Researcher: A proline sits on a strand of our target, a BrnT family toxin, between hydrophobic side chains and an acidic loop. The binder is a helical miniprotein of 78 residues.

Target sequence: MIITFDPAKRDRTLSERGLDFADAVEVFAGRTIDIPDERFDYGEDRVLSVGHLRNRMVIVVWTQEADARRIISMRKANDREQTRFGQRLGEG

Starting binder: MSEAERKRLLERELNRLILRALSETKNERDRRRLRLYARLYRQATSPVNWEFIFEQGKKYVREVMERVRRSRGSGGGQ

Predicted starting complex, target first:
Amino acid sequence: MIITFDPAKRDRTLSERGLDFADAVEVFAGRTIDIPDERFDYGEDRVLSVGHLRNRMVIVVWTQEADARRIISMRKANDREQTRFGQRLGEG
Amino acid sequence: MSEAERKRLLERELNRLILRALSETKNERDRRRLRLYARLYRQATSPVNWEFIFEQGKKYVREVMERVRRSRGSGGGQ
């Protein structure tokens, strides 16, 4: 799986959140729940993938580009999201 | 039934529902999202993922069809 991203956005997210967009490949290699991002009409098909980076539940927002996934954002799941998806992902 | 057979069975049902919804709605956002559900289902590799997508996709089809019905029902109040 090929991952792409804006390097400036990746550097900011790594600095501010301690999450590296390049590590999205680990998230996608595990069990995920994938949801169309319905928050806005972005003019493109954005997807929320809920999964794990190491032992942390994270949300990755991405869009499909040709043969790559372009990472738009990456953050830790909040308490509500952990409750909603934890049982399905089998983490408890 | 095998996991692969079950995945294919659910894919046929989801695609049937999506195609019917696409025949009814002219809303561009809804049409794009319906196609996204089909694509995400096809790409999913774990049962927990494609079962969730199936569940959510069916729910979304129902919501689309309800919006279509409401638009027709509101216009038909004579």
């Amino acid at each position: 799986m090929i991952i792409t991203f804006d390097p400036a956005k990746r550097d900011r997210t790594l600095s501010e959140r301690g999450l590296d967009f390049a590590d999205a490949v680990e998230v996608f290699a595990g069990r995920t729940i994938d949801i169309p991002d319905e928050r806005f009409d972005y003019g493109e098909d954005r997807v929320l993938s809920v999964g794990h980076l190491r032992n942390r539940m994270v949300i990755v927002v991405w869009t499909q580009e040709a043969d790559a996934r372009r990472i738009i954002s990456m953050r830790k799941a909040n308490d509500r999201e952990q409750t909603r998806f934890g049982q399905r992902l089998g983490e408890g | 039934m095998s996991e692969a057979e079950r995945k294919r069975l659910l894919e046929r049902e989801l695609n049937r529902l999506i195609l019917r919804a696409l025949s009814e709605t002219k809303n561009e956002r809804d049409r794009r999202r319906l196609r996204l559900y089909a694509r995400l289902y096809r790409q999913a590799t774990s049962p927990v993922n494609w079962e969730f997508i199936f569940e959510q996709g069916k729910k979304y089809v129902r919501e689309v069809m309800e919006r279509v019905r409401r638009s027709r029902g509101s216009g038909g109040g004579q």

Modeller: The structures and binding effects here are all computed predictions, not laboratory measurements. That proline is target Pro36, and the binder's second helix covers it while extending arginines toward the loop. The third helix meets the same strand and a target helix. Each mutant is compared with the reference, the best binder so far.

Researcher: Is the binder improved by Asn49 to Gln with Phe52 to Ala?

Modeller: It appears not; predicted binding worsens greatly. On the third helix, Asn49 hydrogen-bonds to the backbone and side chain of target Asp34, while Phe52 rests against target Ile33, Ile35, Phe85 and Arg88. The mutant has no reliable placement, and either mutation could be responsible.

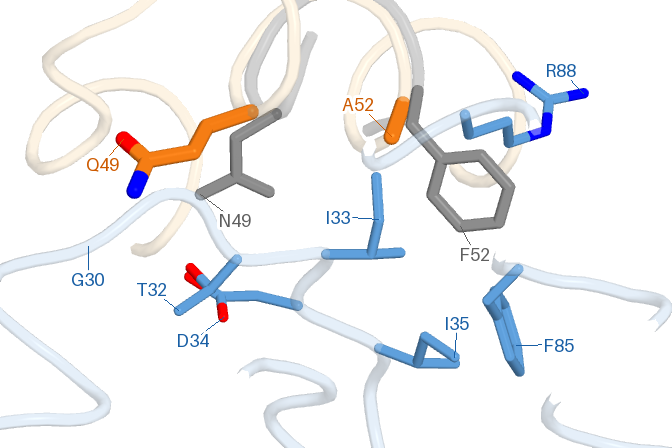
Asn49 to Gln and Phe52 to Ala near target Asp34 and Phe85, with old side chains gray, new ones orange and target residues blue. Throughout, dashed lines are the polar contacts of just the one model drawn; the text goes by what most predictions agree on, which may be fewer bonds.

Researcher: Leu36 to His with Gln43 to Met: tighter, looser or the same?

Modeller: Looser, by prediction. On the second helix, His36 keeps target Pro36 and Asp45 and gains a hydrogen bond to Glu38, but loses leucine's contact with target Val47. Binder position 43 only grazes the target either way, so lost hydrophobic packing is the likelier cause.

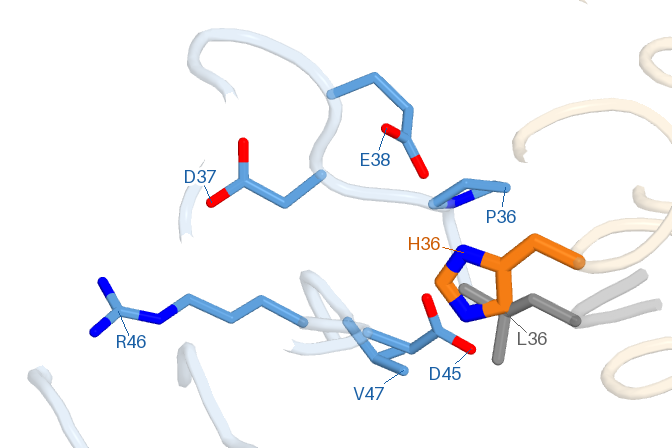
Leu36 to His beside target Pro36, Glu38 and Val47.

Researcher: What is your verdict on Arg32 to His with Leu40 to Val?

Modeller: Unfavourable; computed binding drops sharply. Arg32 forms a salt bridge with target Asp41, and Leu40 covers target Pro36 and Val47. Shorter side chains may reach neither patch, though the mutant's pose is too uncertain to tell.

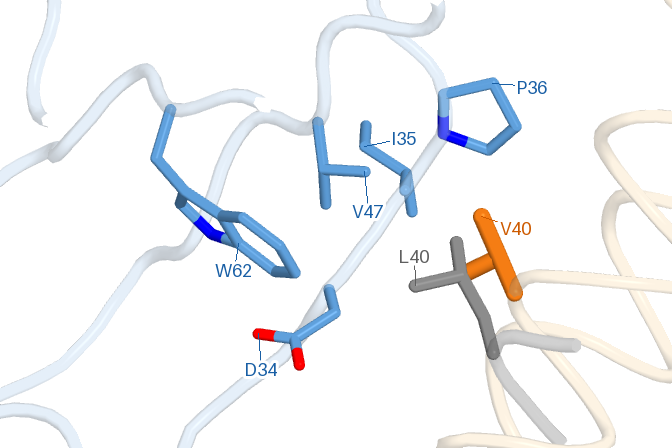
Leu40 to Val beside target Pro36 and Val47.

Researcher: Does Arg33 to Thr retain, exceed or fall short of the reference's binding?

Modeller: It exceeds it in the prediction and becomes the reference. Arginine hydrogen-bonds to the backbone of target Asp37 and leans on Glu38; threonine lies against target Pro36 instead. The smaller residue may let the helix settle better, since binder Arg29, Tyr37 and Leu40 gain packing against target Asp41, Glu38 and Ile35, respectively.

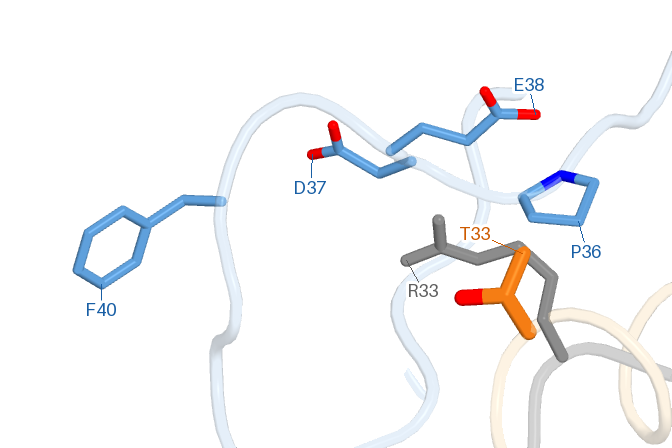
Arg33 to Thr near target Pro36, Asp37 and Glu38.

Researcher: Does Phe52 to Asp with Gln56 to Tyr gain affinity?

Modeller: No, predicted affinity falls steeply, and no dependable pose emerges. Aspartate would bring charge to the largely hydrophobic patch under Phe52. Tyrosine replaces a glutamine that touches target Ile35 and hydrogen-bonds to Arg84. Either could be costly.

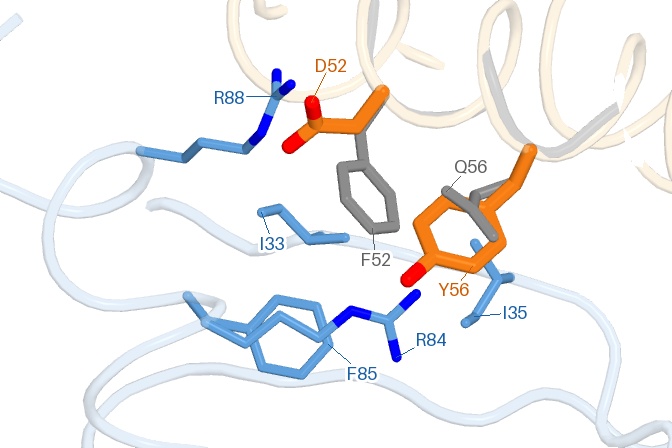
Phe52 to Asp and Gln56 to Tyr near target Ile35, Arg84 and Phe85.

Researcher: Is the binder improved by Phe52 to Val with Tyr60 to Ser?

Modeller: It appears so in the model, and both carry forward. Val52 keeps target Ile33 and Arg88 but gives up Ile35 and Phe85. Ser60 only brushes target Glu38, where tyrosine packs against it. These diminished contacts do not explain the gain.

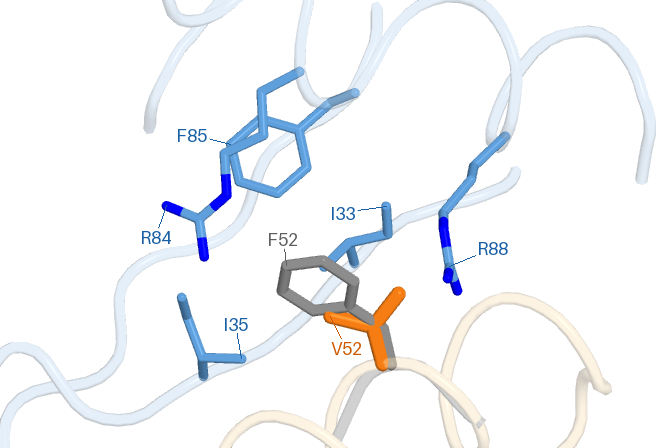
Phe52 to Val among target Ile33, Ile35, Phe85 and Arg88.

Researcher: Arg32 to Glu: tighter, looser or the same?

Modeller: Looser, as computed. The salt bridge to target Asp41 disappears, along with packing against the loop, and the new carboxylate sits near target Asp45. Binder Arg29 pairs with that aspartate, but apparently cannot offset the charge reversal.

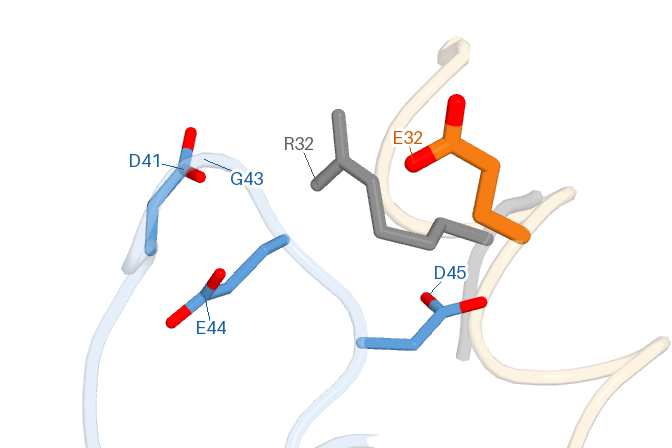
Arg32 to Glu facing target Asp41, Glu44 and Asp45.

Researcher: How would you judge Glu55 to Met with Ser60 to Asp?

Modeller: Unfavourable; predicted binding goes down. Met55 forfeits the salt bridge to target Arg88, and Asp60 puts negative charge beside target Glu38. Both plausibly worsen the electrostatic match, but their effects cannot be separated.

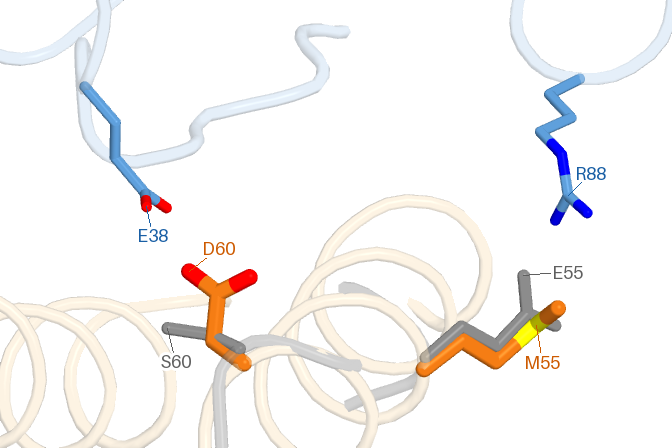
Glu55 to Met and Ser60 to Asp with target Arg88 and Glu38.

Researcher: Does Arg29 to Pro match, exceed or fall short of the reference?

Modeller: It falls far short in predicted binding. Arg29 hydrogen-bonds to the backbone of target Glu38 and lies along Phe40 and Asp41, whereas proline makes no lasting contact. Its ring may also constrain the binder's backbone unfavourably.

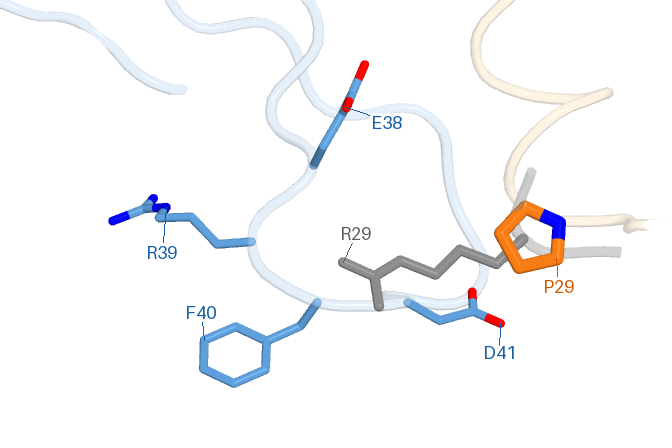
Arg29 to Pro near target Glu38, Phe40 and Asp41.

Researcher: Does Val52 to Phe with Val64 to Ala gain affinity?

Modeller: No, expected affinity decreases. Phenylalanine regains target Ile35 and Phe85, while binder position 64 has no stable target contact with either residue. The contacts leave the loss unexplained.

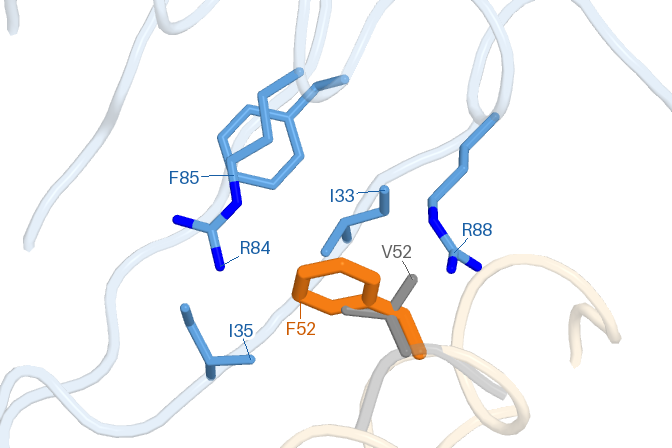
Val52 to Phe among target Ile33, Ile35 and Phe85.

Researcher: Is the binder improved by Arg29 to Asn with Leu40 to Phe?

Modeller: It appears not; modelled binding is much worse, with no trustworthy pose. Asparagine lacks arginine's reach and charge for the acidic loop, and phenylalanine may crowd target Ile35, Pro36 and Val47, where leucine fits.

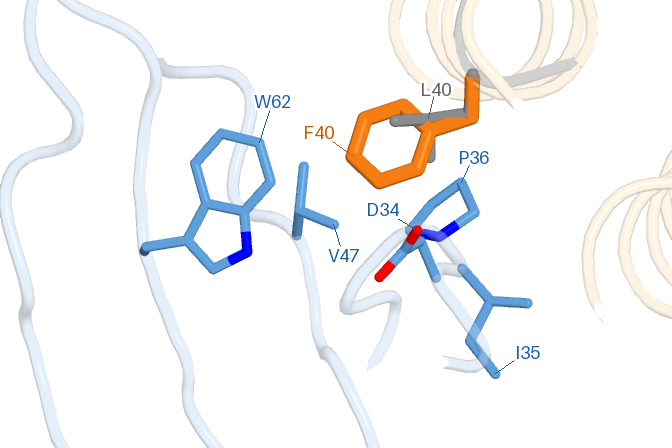
Leu40 to Phe near target Ile35, Pro36, Val47 and Trp62.

Researcher: Arg32 to Asn with Leu40 to Phe: tighter, looser or the same?

Modeller: Much looser, by prediction, and the binder's placement is uncertain. Asparagine cannot keep the salt bridge to target Asp41. Binder Phe40 is again suspect, but both mutants containing it also remove a loop-binding arginine.

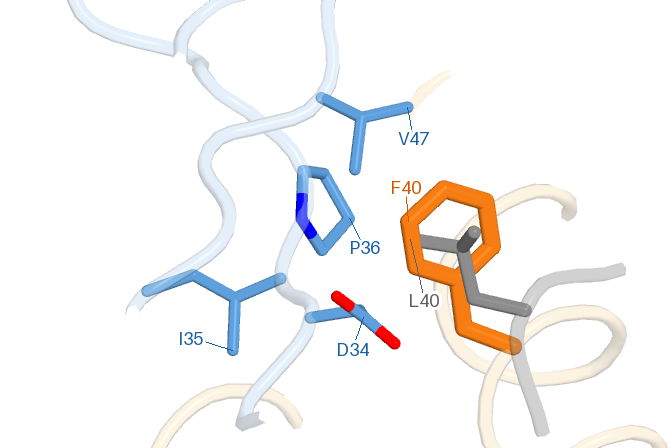
Leu40 to Phe beside target Asp34, Ile35, Pro36 and Val47.

Researcher: What is your verdict on Leu36 to Lys with Leu40 to Tyr?

Modeller: Unfavourable; computed binding plunges. Both leucines cover target Pro36 and Val47. A charged amine and a bulky phenol probably suit that nonpolar surface poorly, although there is no reliable pose to show it.

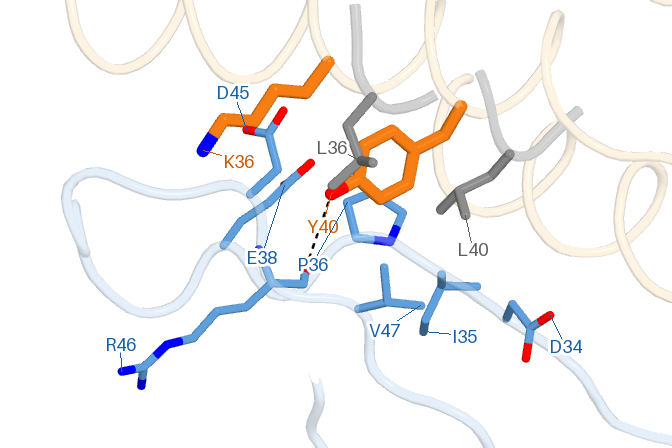
Leu36 to Lys and Leu40 to Tyr around target Pro36 and Val47.

Researcher: Does Leu36 to Met with Leu40 to Met retain, exceed or fall short of the reference's binding?

Modeller: It falls short in the model. Met36 loses target Val47, while Met40 keeps leucine's partners and adds target Asp34. Hydrophobicity alone seems insufficient; branched leucine may fit better than flexible methionine.

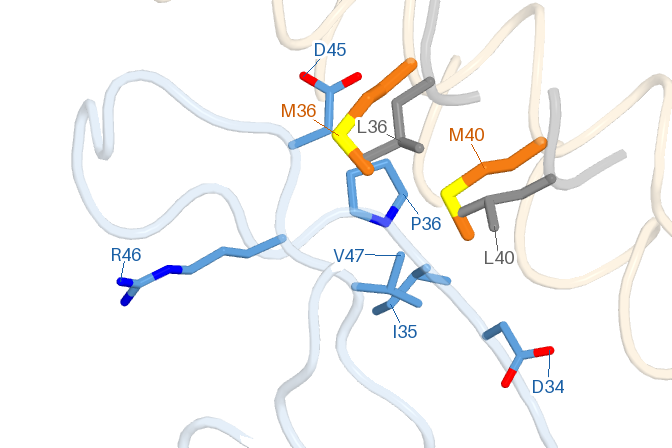
Leu36 to Met and Leu40 to Met near target Asp34, Pro36 and Val47.

Researcher: Does Thr33 to Phe with Leu36 to Tyr gain affinity?

Modeller: No, predicted affinity is greatly reduced. In the reference, Thr33 touches target Glu38, and Leu36 meets target Pro36, Asp45 and Val47. Aromatic rings may be too large here, but the mutant cannot be placed with confidence.

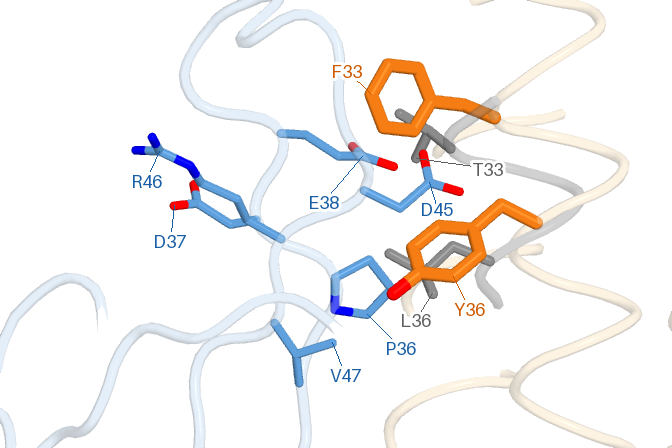
Thr33 to Phe and Leu36 to Tyr near target Pro36, Glu38 and Val47.

Researcher: Is the binder improved by Val52 to Ala?

Modeller: It appears not; predicted binding is about the same, so valine stays. Alanine keeps target Ile33 and loses Arg88, while binder Ser60 gains a hydrogen bond to target Glu38. This tolerance casts suspicion on Asn49 to Gln in the first mutant, although the backgrounds differ.

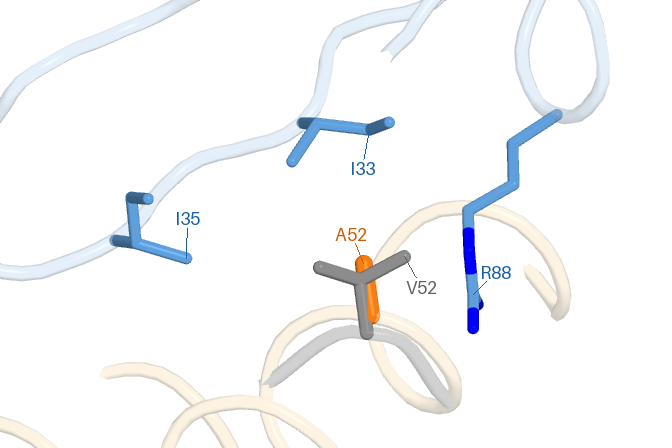
Val52 to Ala beside target Ile33, Ile35 and Arg88.

Researcher: Arg8 to Ala with Thr33 to Val: tighter, looser or the same?

Modeller: Tighter, as predicted, and both are kept. Binder position 8, on the first helix, has no persistent target contact either way. Val33 rests on target Glu38 as threonine does, and that glutamate gains packing from binder Arg29 and a hydrogen bond from binder Ser60. Swapping a hydroxyl for a methyl may ease burial, but neither mutation is tested alone.

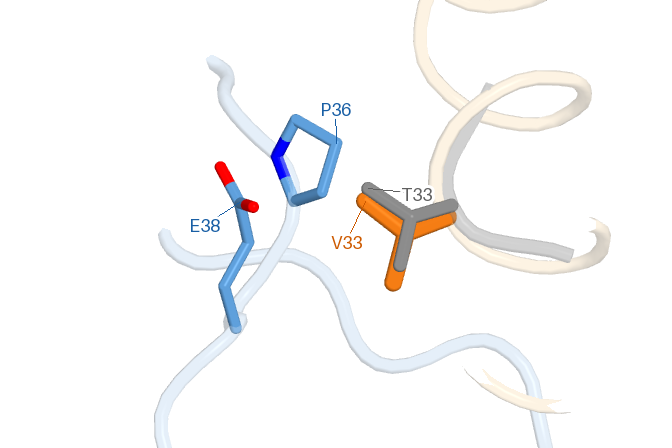
Thr33 to Val beside target Pro36 and Glu38.

Researcher: Which design is best overall?

Modeller: The one combining Arg8 to Ala, Arg33 to Val, Phe52 to Val and Tyr60 to Ser. Its predicted binding is far better than the starting binder's, and its interface is confidently modelled.

Final binder: MSEAERKALLERELNRLILRALSETKNERDRRVLRLYARLYRQATSPVNWEVIFEQGKKSVREVMERVRRSRGSGGGQ

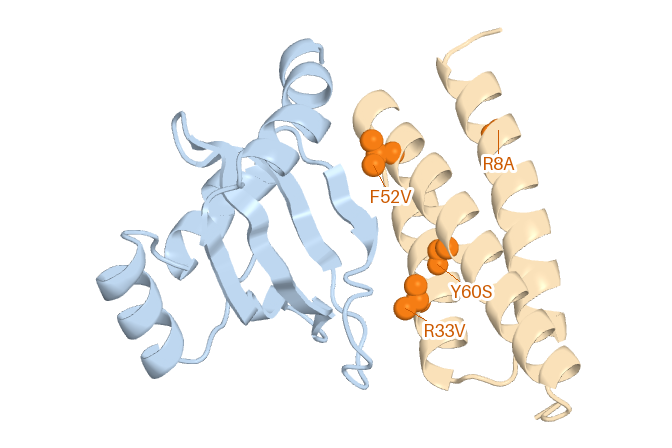
The final complex, with the target pale blue, the binder pale orange and side chains that differ from the start as orange spheres.

Researcher: What does this target want from a binder?

Modeller: The predictions favour leucines at binder positions 36 and 40 over target Pro36 and Val47, with a compact valine or threonine at binder position 33. For the acidic loop they favour binder Arg29 and Arg32, whose individual replacements both do harm. Binder Tyr37 and Arg39 also engage that loop, though neither is varied.

On the third helix, they favour keeping Asn49, Glu55 and Gln56 as polar partners for target Asp34, Arg88 and Arg84, respectively, on evidence from paired mutations. A small hydrophobic residue suffices at binder position 52. They argue against acidic residues facing the loop, proline at binder position 29, and charged or aromatic replacements for the central leucines.